# Designing an antibody against a DUF2188 domain-containing protein

The target is a bacterial DUF2188 domain-containing protein: MVSDAVELFVLRNGDRWTVMSDGIVRGRFDYKIDAEEAAIRMAKGARAKGRPSGVMSPDGGSQMRQVWPN

The starting antibody Fv, with its heavy and light chains each numbered sequentially: VH: QVQLQESGPGLVKPSETLSLTCAVSGYSISRLLFSGWIRQPPGKGLEWIGSILLTGSTYYNPSLKSRVTISVDTSKNQFSLKLSSVTAADTAVYYCAGQGLDNPFVINWGQGTLVTVSS VL: QSVLTQPPSVSAAPGQKVTISCSGSSSNIGRLVISWYQQLPGTAPKLLIYDNNKRPSGIPDRFSGSKSGTSATLGITGLQTGDEADYYCGTLNLIKPGVFGGGTKLEIK

Predicted complex (target, then binder):
Amino acid sequence: MVSDAVELFVLRNGDRWTVMSDGIVRGRFDYKIDAEEAAIRMAKGARAKGRPSGVMSPDGGSQMRQVWPN
Amino acid sequence: QVQLQESGPGLVKPSETLSLTCAVSGYSISRLLFSGWIRQPPGKGLEWIGSILLTGSTYYNPSLKSRVTISVDTSKNQFSLKLSSVTAADTAVYYCAGQGLDNPFVINWGQGTLVTVSS
Amino acid sequence: QSVLTQPPSVSAAPGQKVTISCSGSSSNIGRLVISWYQQLPGTAPKLLIYDNNKRPSGIPDRFSGSKSGTSATLGITGLQTGDEADYYCGTLNLIKPGVFGGGTKLEIK
Repeated sequence: MVSDAVELFVLRNGDRWTVMSDGIVRGRFDYKIDAEEAAIRMAKGARAKGRPSGVMSPDGGSQMRQVWPN
Repeated sequence: QVQLQESGPGLVKPSETLSLTCAVSGYSISRLLFSGWIRQPPGKGLEWIGSILLTGSTYYNPSLKSRVTISVDTSKNQFSLKLSSVTAADTAVYYCAGQGLDNPFVINWGQGTLVTVSS
Repeated sequence: QSVLTQPPSVSAAPGQKVTISCSGSSSNIGRLVISWYQQLPGTAPKLLIYDNNKRPSGIPDRFSGSKSGTSATLGITGLQTGDEADYYCGTLNLIKPGVFGGGTKLEIK
């Protein structure tokens, strides 16, 4: 039985960007916007399966913000 | 540079609650993706206890069941562990650990603190 | 209840090389991000390798990491008596048990 939220994090790793969920790398991207789009697609997929989800991404380098749902 | 330091009593009586605090310095706790606790019984391996995420979500090792509570105090830049109903099997070195947003593939560790459960 | 399996001990002479393996309970280790830690007696684990094969600043290149197929490997060349320690592999999956291997004691003889 699955009841846990799917929490996706867009994280900088050097010059690249990583989508991470549950401590697992879900994808690596050259650009932040591509990582965000992929994470949002994954979050939407989780919601279609009945799991709560959201995407956190850095805000200009000062803090993490929920970028989806907005 | 993330720096972590455990504090709390080194001796706890059986059936009581083990309570530890991890002070975070050189870094805001609000920038830790994961803040967690790991323990190591003398002469044995590393055992993950639990973690609290940046979002407030908590995850606990099922082997410890509902005995574990991890919480964050952002105003003090600290997070804590409470482990209830301890026995001699809970004697271990306890480490706090944190995973910063700036280097998310690195887990930063405290120095560890020995907690002995004995009467 | 470790998901990651390591040999309990390995030994080698000074100047030689050694490898320490870390294998998953299934062929699924390829999805995990593997780190390696050195634990000298009485100290906290020290990061040697992160993101499968990267060295933090200050770790000499005689320490190396790799991951292929169903296992990850820590390699140590030019062994020194100060390398005698316990070595752990671990993952970033700090939301469930099985984050760490059981540890490998390296003996320098």

All structures and binding effects described here are computed predictions, not measurements.

## Round 1

The heavy R31K + L54I mutant should bind the target about as well as the starting design. Lysine gives up arginine's hydrogen bond to the backbone of target S62, while isoleucine, like leucine, rests against target M64. Elsewhere, heavy T55 loses its contacts and light V33 gains a backbone hydrogen bond to target G23, so the changes may cancel. The starting design remains the running best.

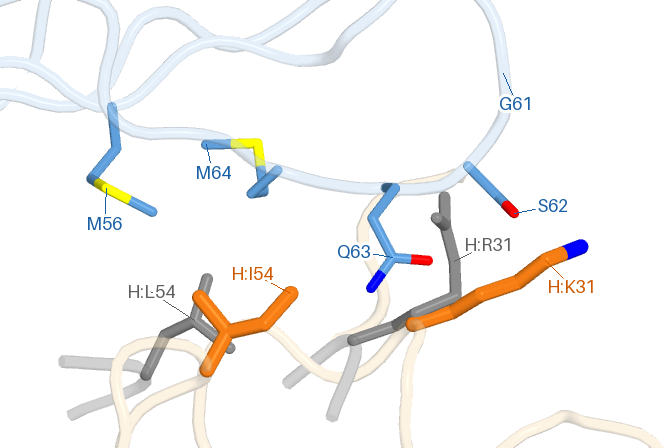
Heavy L54I + R31K near target S62 and M64, with old side chains gray, new ones orange and target residues blue. Here and below, any dashes link polar atoms that lie close in one sampled model; a bond that most other predictions lack is treated as absent in the text.

## Round 2

Introducing heavy L54D + light N93Y lowers predicted affinity. Heavy L54 lay against target M64, and light N93 only grazed target D22 and G23. The variant has no reliable pose, but a charge beside methionine could be costly, as could a bulky ring at the edge of the site. Neither replacement is kept.

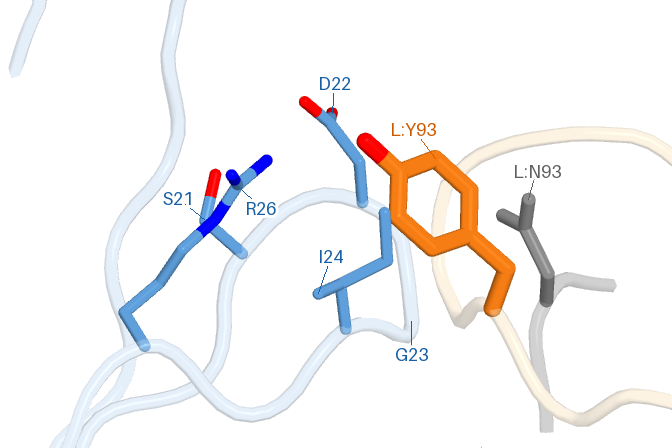
Light N93Y near target D22 and G23, with the variant laid onto the earlier pose.

## Round 3

Heavy T55H + P104L appears to impair binding in the model. Threonine hydrogen-bonded to target E7 and touched F9, while proline met target L11. Larger side chains may fit poorly, or losing proline may loosen CDR-H3, but the pose is too uncertain to tell. The pair is dropped.

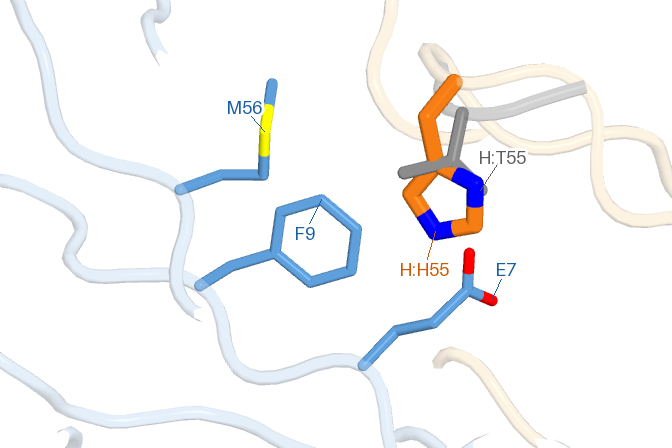
Heavy T55H beside target E7, F9 and M56, with the variant laid onto the earlier pose.

## Round 4

Heavy T55I + F105M seems to hurt predicted binding. Isoleucine cannot make threonine's hydrogen bond to target E7, and a flexible chain replaces the ring that covered target N13, T18, M20 and V25. Without a dependable pose, the cause stays open, and the starting design stands.

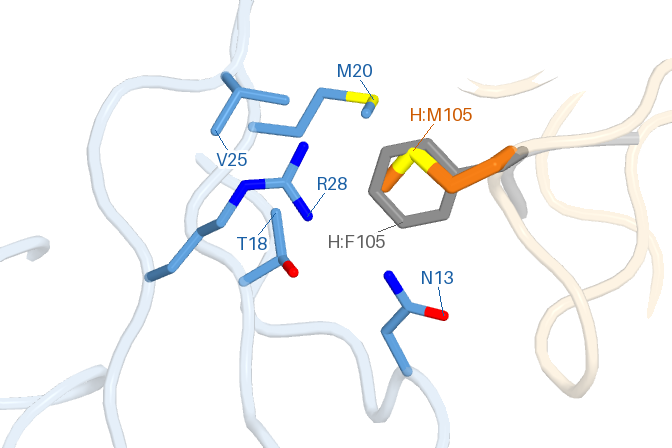
Heavy F105M near target N13, T18, M20 and V25.

## Round 5

The heavy L33F + L101V mutant should bind more avidly than the running best. In CDR-H1, leucine met only target F9, whereas phenylalanine also reaches L11 and M64. In CDR-H3, valine keeps leucine's contact with target M64 and adds S62. Light D51 also gains a hydrogen bond to target N13.

A broad ring plausibly covers this hydrophobic patch better, though the two replacements share the credit. Both enter the running best.

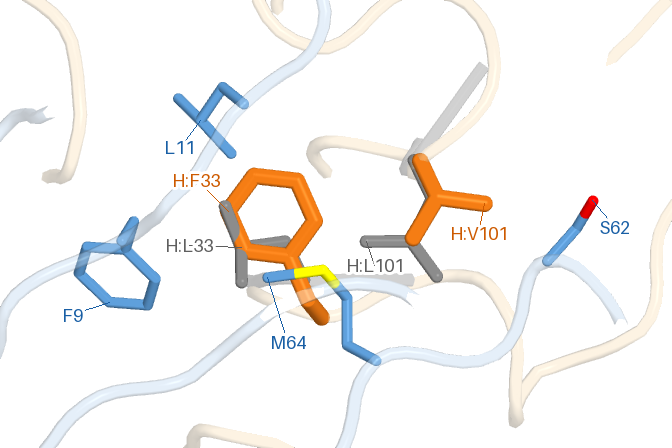
Heavy L33F + L101V by target F9, L11, S62 and M64, with the old binder laid onto the new pose.

## Round 6

Introducing heavy V101R + F105Y sharply lowers predicted affinity. Valine sat against target S62 and M64, and phenylalanine against L11, N13, T18 and M20. No trustworthy pose emerges, although burying a charge or a hydroxyl against largely nonpolar surface could be expensive. Both replacements are discarded.

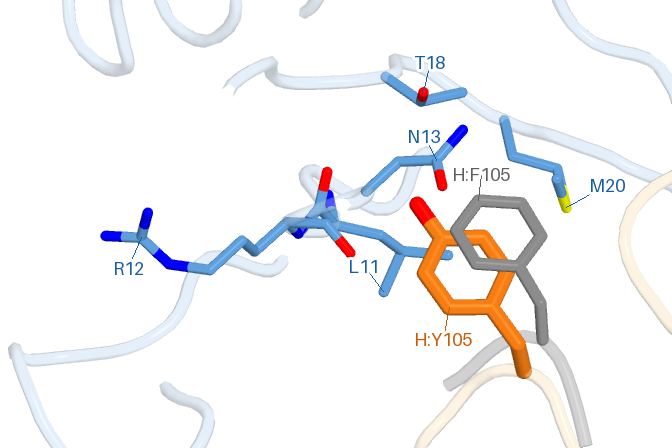
Heavy F105Y near target L11, N13, T18 and M20.

## Round 7

Heavy L53R + Y60W appears to weaken modelled binding. Arginine trades leucine's contact with target F9 for a salt bridge to E7, and tryptophan reaches target M1, where tyrosine had no stable partner. Meanwhile, heavy Y59 loses its hydrogen bond to target E7. A new salt bridge may bring little when it displaces existing interactions. The running best is unchanged.

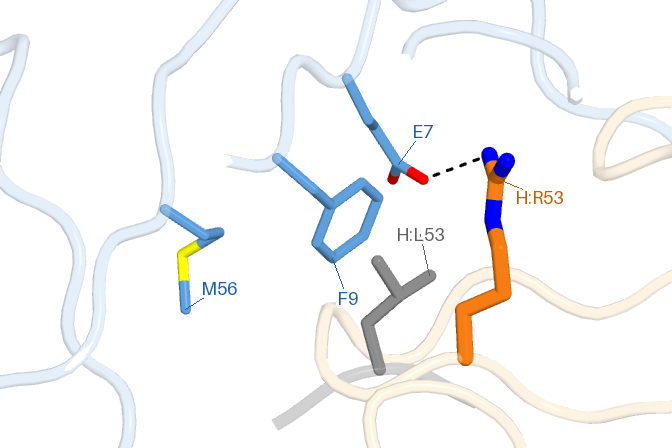
Heavy L53R beside target E7, F9 and M56.

## Round 8

Heavy G100Y + F105L seems to help predicted binding greatly. Position 100 has no lasting target contact as either glycine or tyrosine. At 105, leucine retains only target M20 from the ring's wider footprint. Elsewhere, heavy V101 gains target L11, heavy P104 gains N13 and light V33 meets V25, while light D51 loses its bond to N13.

The replaced residues' own contacts do not explain the gain. Tyrosine may steady CDR-H3, or leucine may let its neighbors settle closer. This variant becomes the running best.

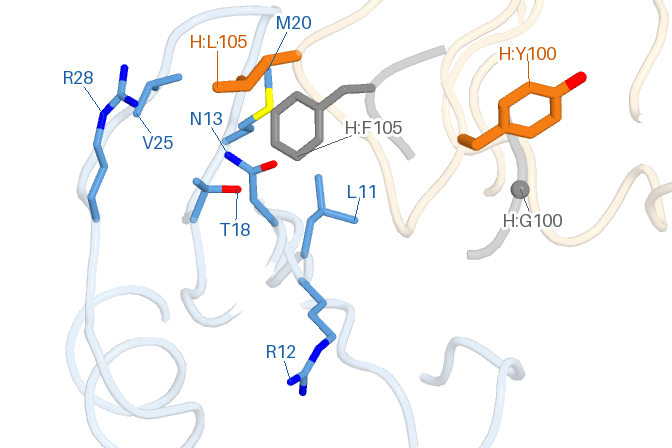
Heavy F105L + G100Y near target L11, N13, M20 and V25.

## Round 9

The heavy L105F + light L92G + I95M mutant should bind far less avidly than the running best. The restored ring touches target N13 and V25 as well as M20, and methionine adds target G23 to isoleucine's contact with D22. However, glycine abandons light L92's hold on target M20 and G23, and light V33 leaves V25. Lost light-chain packing may outweigh the additions. Nothing carries forward.

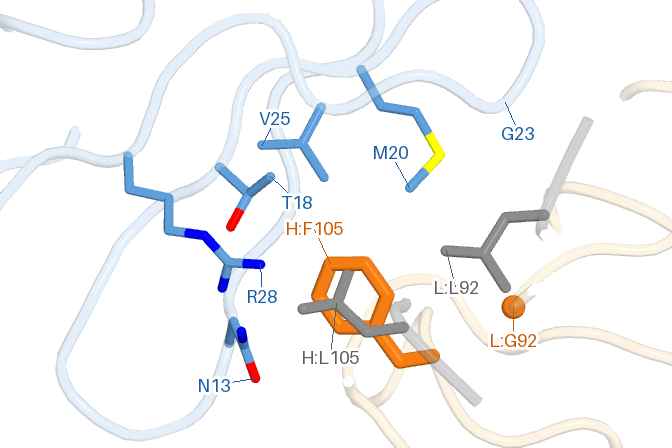
Heavy L105F + light L92G around target N13, M20, G23 and V25.

## Round 10

Introducing heavy L53S + T55P + light L32F raises predicted affinity. Serine exchanges leucine's packing against target E7 and F9 for a hydrogen bond to E7. Proline gives up threonine's bond to that glutamate but still nestles against target E7, F9 and M56. The hydrogen-bonding job thus moves along CDR-H2, and proline may stiffen the loop.

Light F32 lies against target G23 and I24, where leucine only brushed I24. Heavy F34 also gains target F9, and light R31 gains I24. All three replacements join the running best, their separate contributions unknown.

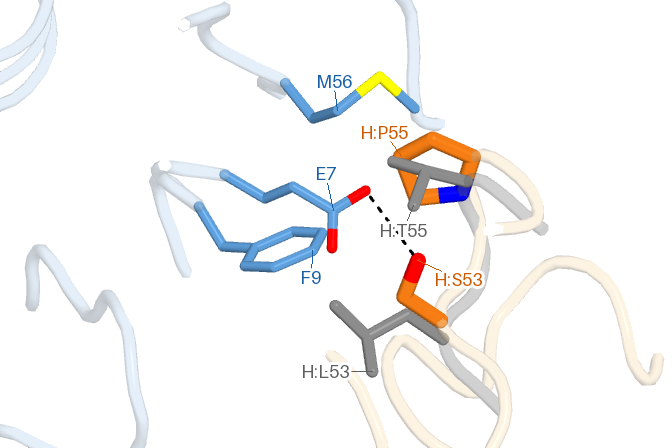
Heavy T55P + L53S against target E7, F9 and M56.

## Round 11

Heavy F34S + light L92F appears to impair binding severely in the model. Serine loses the ring's contact with target F9, and phenylalanine fails to keep leucine's contact with M20. CDR-L3 contacts rearrange, and light V33 leaves target V25. Light 92 may need a particular shape as well as hydrophobicity. The pair is set aside.

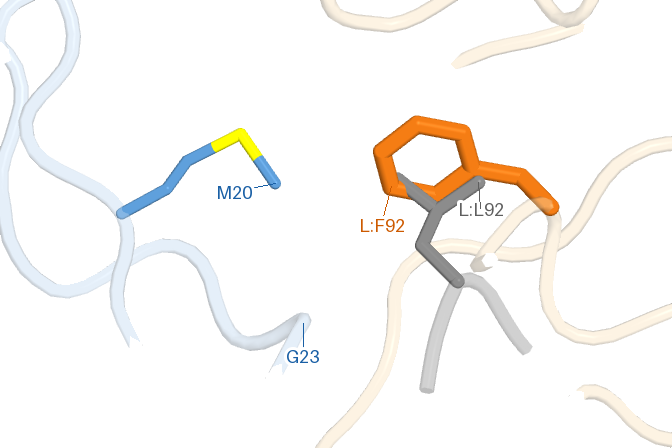
Light L92F near target M20 and G23.

## Round 12

Heavy F33L + P55F + light L92V seems to hurt predicted binding badly. Heavy L33 keeps target F9 and L11 but loses M20, which the shortened light 92 now scarcely reaches. Heavy F55 adds target G54 and V55 to proline's contacts, while heavy L54 shifts from target M56 to F9. The extra surface apparently cannot offset the losses, including those at M20. The running best holds.

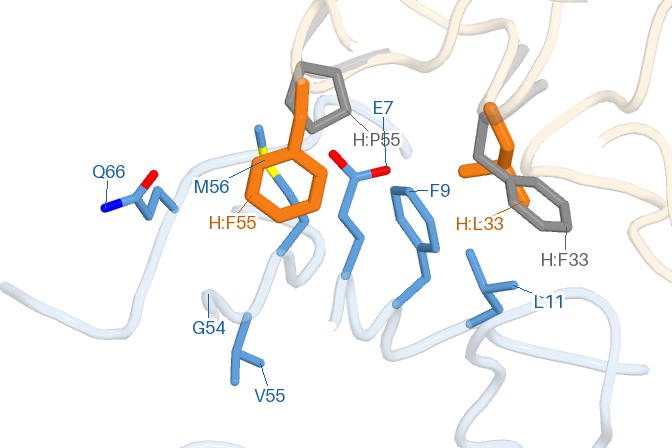
Heavy P55F + F33L near target E7, F9, L11 and M56.

## Round 13

The heavy F33L + light I95L mutant should bind much more weakly than the running best. Light 95 touches target D22 as either isomer. Heavy 33 again loses target M20, and heavy L105 moves from M20 to N13. Uncovering that methionine is a likely cause, though the light-chain replacement may contribute. Neither is retained.

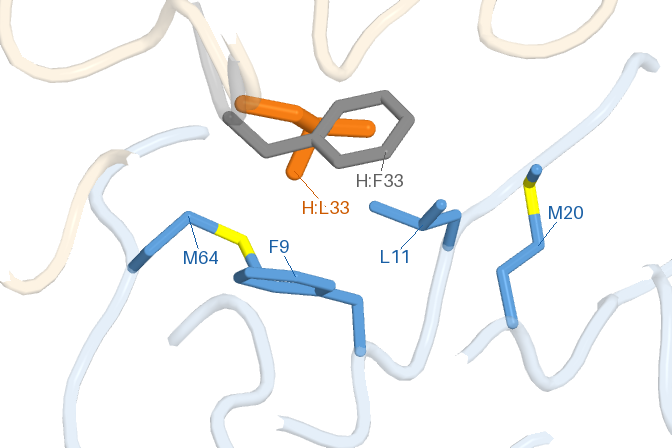
Heavy F33L beside target F9, L11, M20 and M64.

## Round 14

Introducing heavy F33L + light F32L greatly lowers predicted affinity. Heavy 33 falls short of target M20, and light 32 keeps target I24 but releases G23. Although light L92 picks up G23, heavy P104 loses target N13 and light R31 loses I24. The leucines seem unable to fill the space the rings occupied, and both phenylalanines stay.

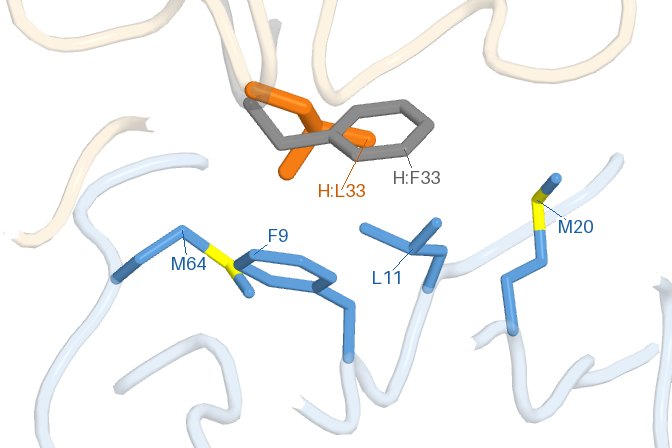
Heavy F33L near target F9, L11 and M20.

## Round 15

Heavy F33I + L105F + light L92Y appears to impair modelled binding severely. Isoleucine holds target F9 and L11 but swaps M20 for M64. Heavy F105 adds target N13 and T18 to M20, and light Y92 keeps leucine's contact with M20. Heavy V101 and P104 lose target L11 and N13, respectively, suggesting that the added bulk displaces CDR-H3. The variant is dropped.

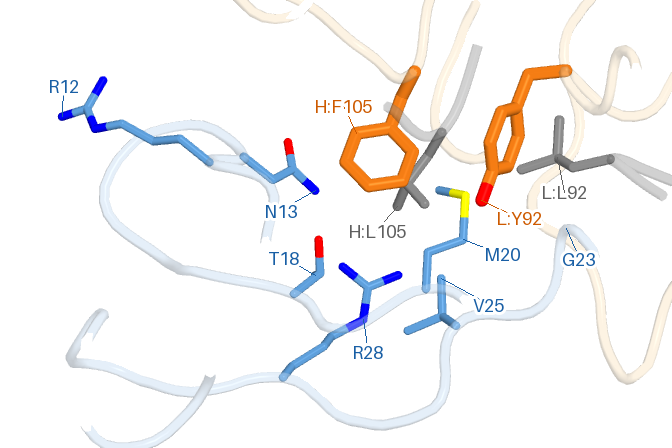
Heavy L105F + light L92Y around target N13, T18 and M20.

## Round 16

Heavy F33L + V101Y + light F32L seems to hurt predicted binding greatly. The leucines again lose target M20 and G23. Tyrosine keeps valine's contact with target M64 and hydrogen-bonds to the S62 backbone, but gives up L11. Light N93 also bonds to the backbone of target D22. These new hydrogen bonds do not appear to make up for the missing rings, and the running best stays.

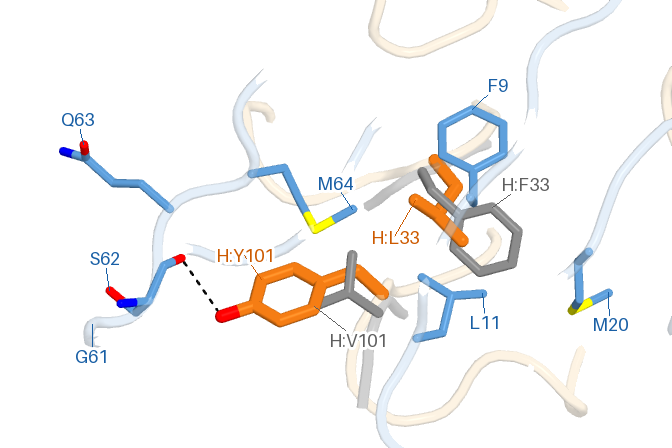
Heavy V101Y + F33L near target F9, L11, S62 and M64.

## Round 17

The heavy S53D + Y59W mutant should bind far less avidly than the running best. Both original residues hydrogen-bonded to target E7, and tyrosine also touched S3. The variant cannot be placed with confidence, but aspartate would probably repel the glutamate, and tryptophan lacks tyrosine's hydroxyl. Neither replacement is adopted.

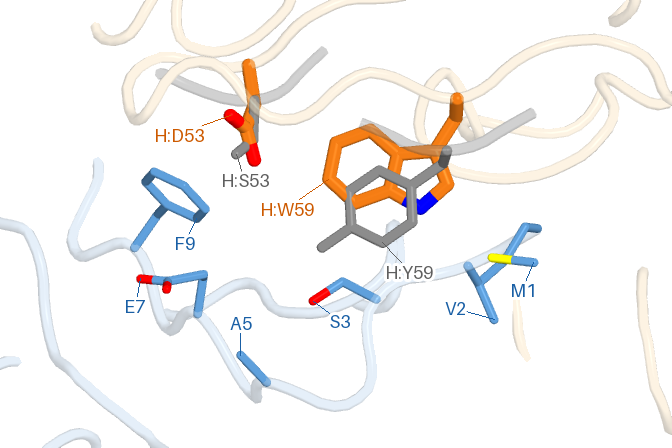
Heavy Y59W + S53D near target S3 and E7.

## The final design

The best design overall comes from round 10 and carries heavy L33F + L53S + T55P + G100Y + L101V + F105L + light L32F. It has a confidently modelled interface and is predicted to bind far better than the start.

Its sequence is: VH: QVQLQESGPGLVKPSETLSLTCAVSGYSISRLFFSGWIRQPPGKGLEWIGSISLPGSTYYNPSLKSRVTISVDTSKNQFSLKLSSVTAADTAVYYCAGQYVDNPLVINWGQGTLVTVSS VL: QSVLTQPPSVSAAPGQKVTISCSGSSSNIGRFVISWYQQLPGTAPKLLIYDNNKRPSGIPDRFSGSKSGTSATLGITGLQTGDEADYYCGTLNLIKPGVFGGGTKLEIK

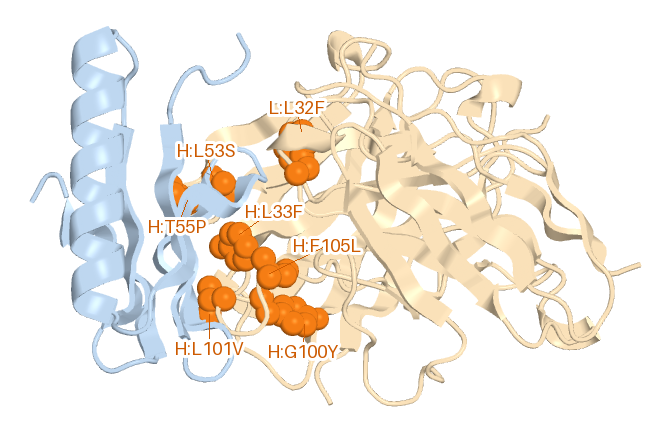
The final complex, with the target pale blue, the binder pale orange and side chains that differ from the start as orange spheres.

## What this target wants from a binder

Replacements always came in groups, so these preferences are inferences.

The predictions favor close hydrophobic coverage of target F9, L11, M20 and M64. Phenylalanine at heavy 33 spans F9, L11 and M20, and every variant that replaced it fared far worse. Heavy F34 adds a ring against F9. Aliphatic side chains complete the cover: heavy L54 and V101 at M64, heavy P104 at L11, and heavy L105 and light L92 at M20. Heavy Y100 accompanies them without a steady target contact.

At target E7, the predictions favor neutral hydroxyl donors, namely heavy S53, S57 and Y59, with compact P55 alongside. On the light chain, they favor a ring at 32 against target G23 and I24, while V33 covers V25, I95 meets D22 and D51 forms a salt bridge with R28.

The predictions disfavor variants with charges at heavy 53, 54 or 101, rings at heavy 55, 101 or 105, or either smaller or aromatic residues at light 92. An added salt bridge or hydrogen bond is not expected to help when the surrounding fit suffers.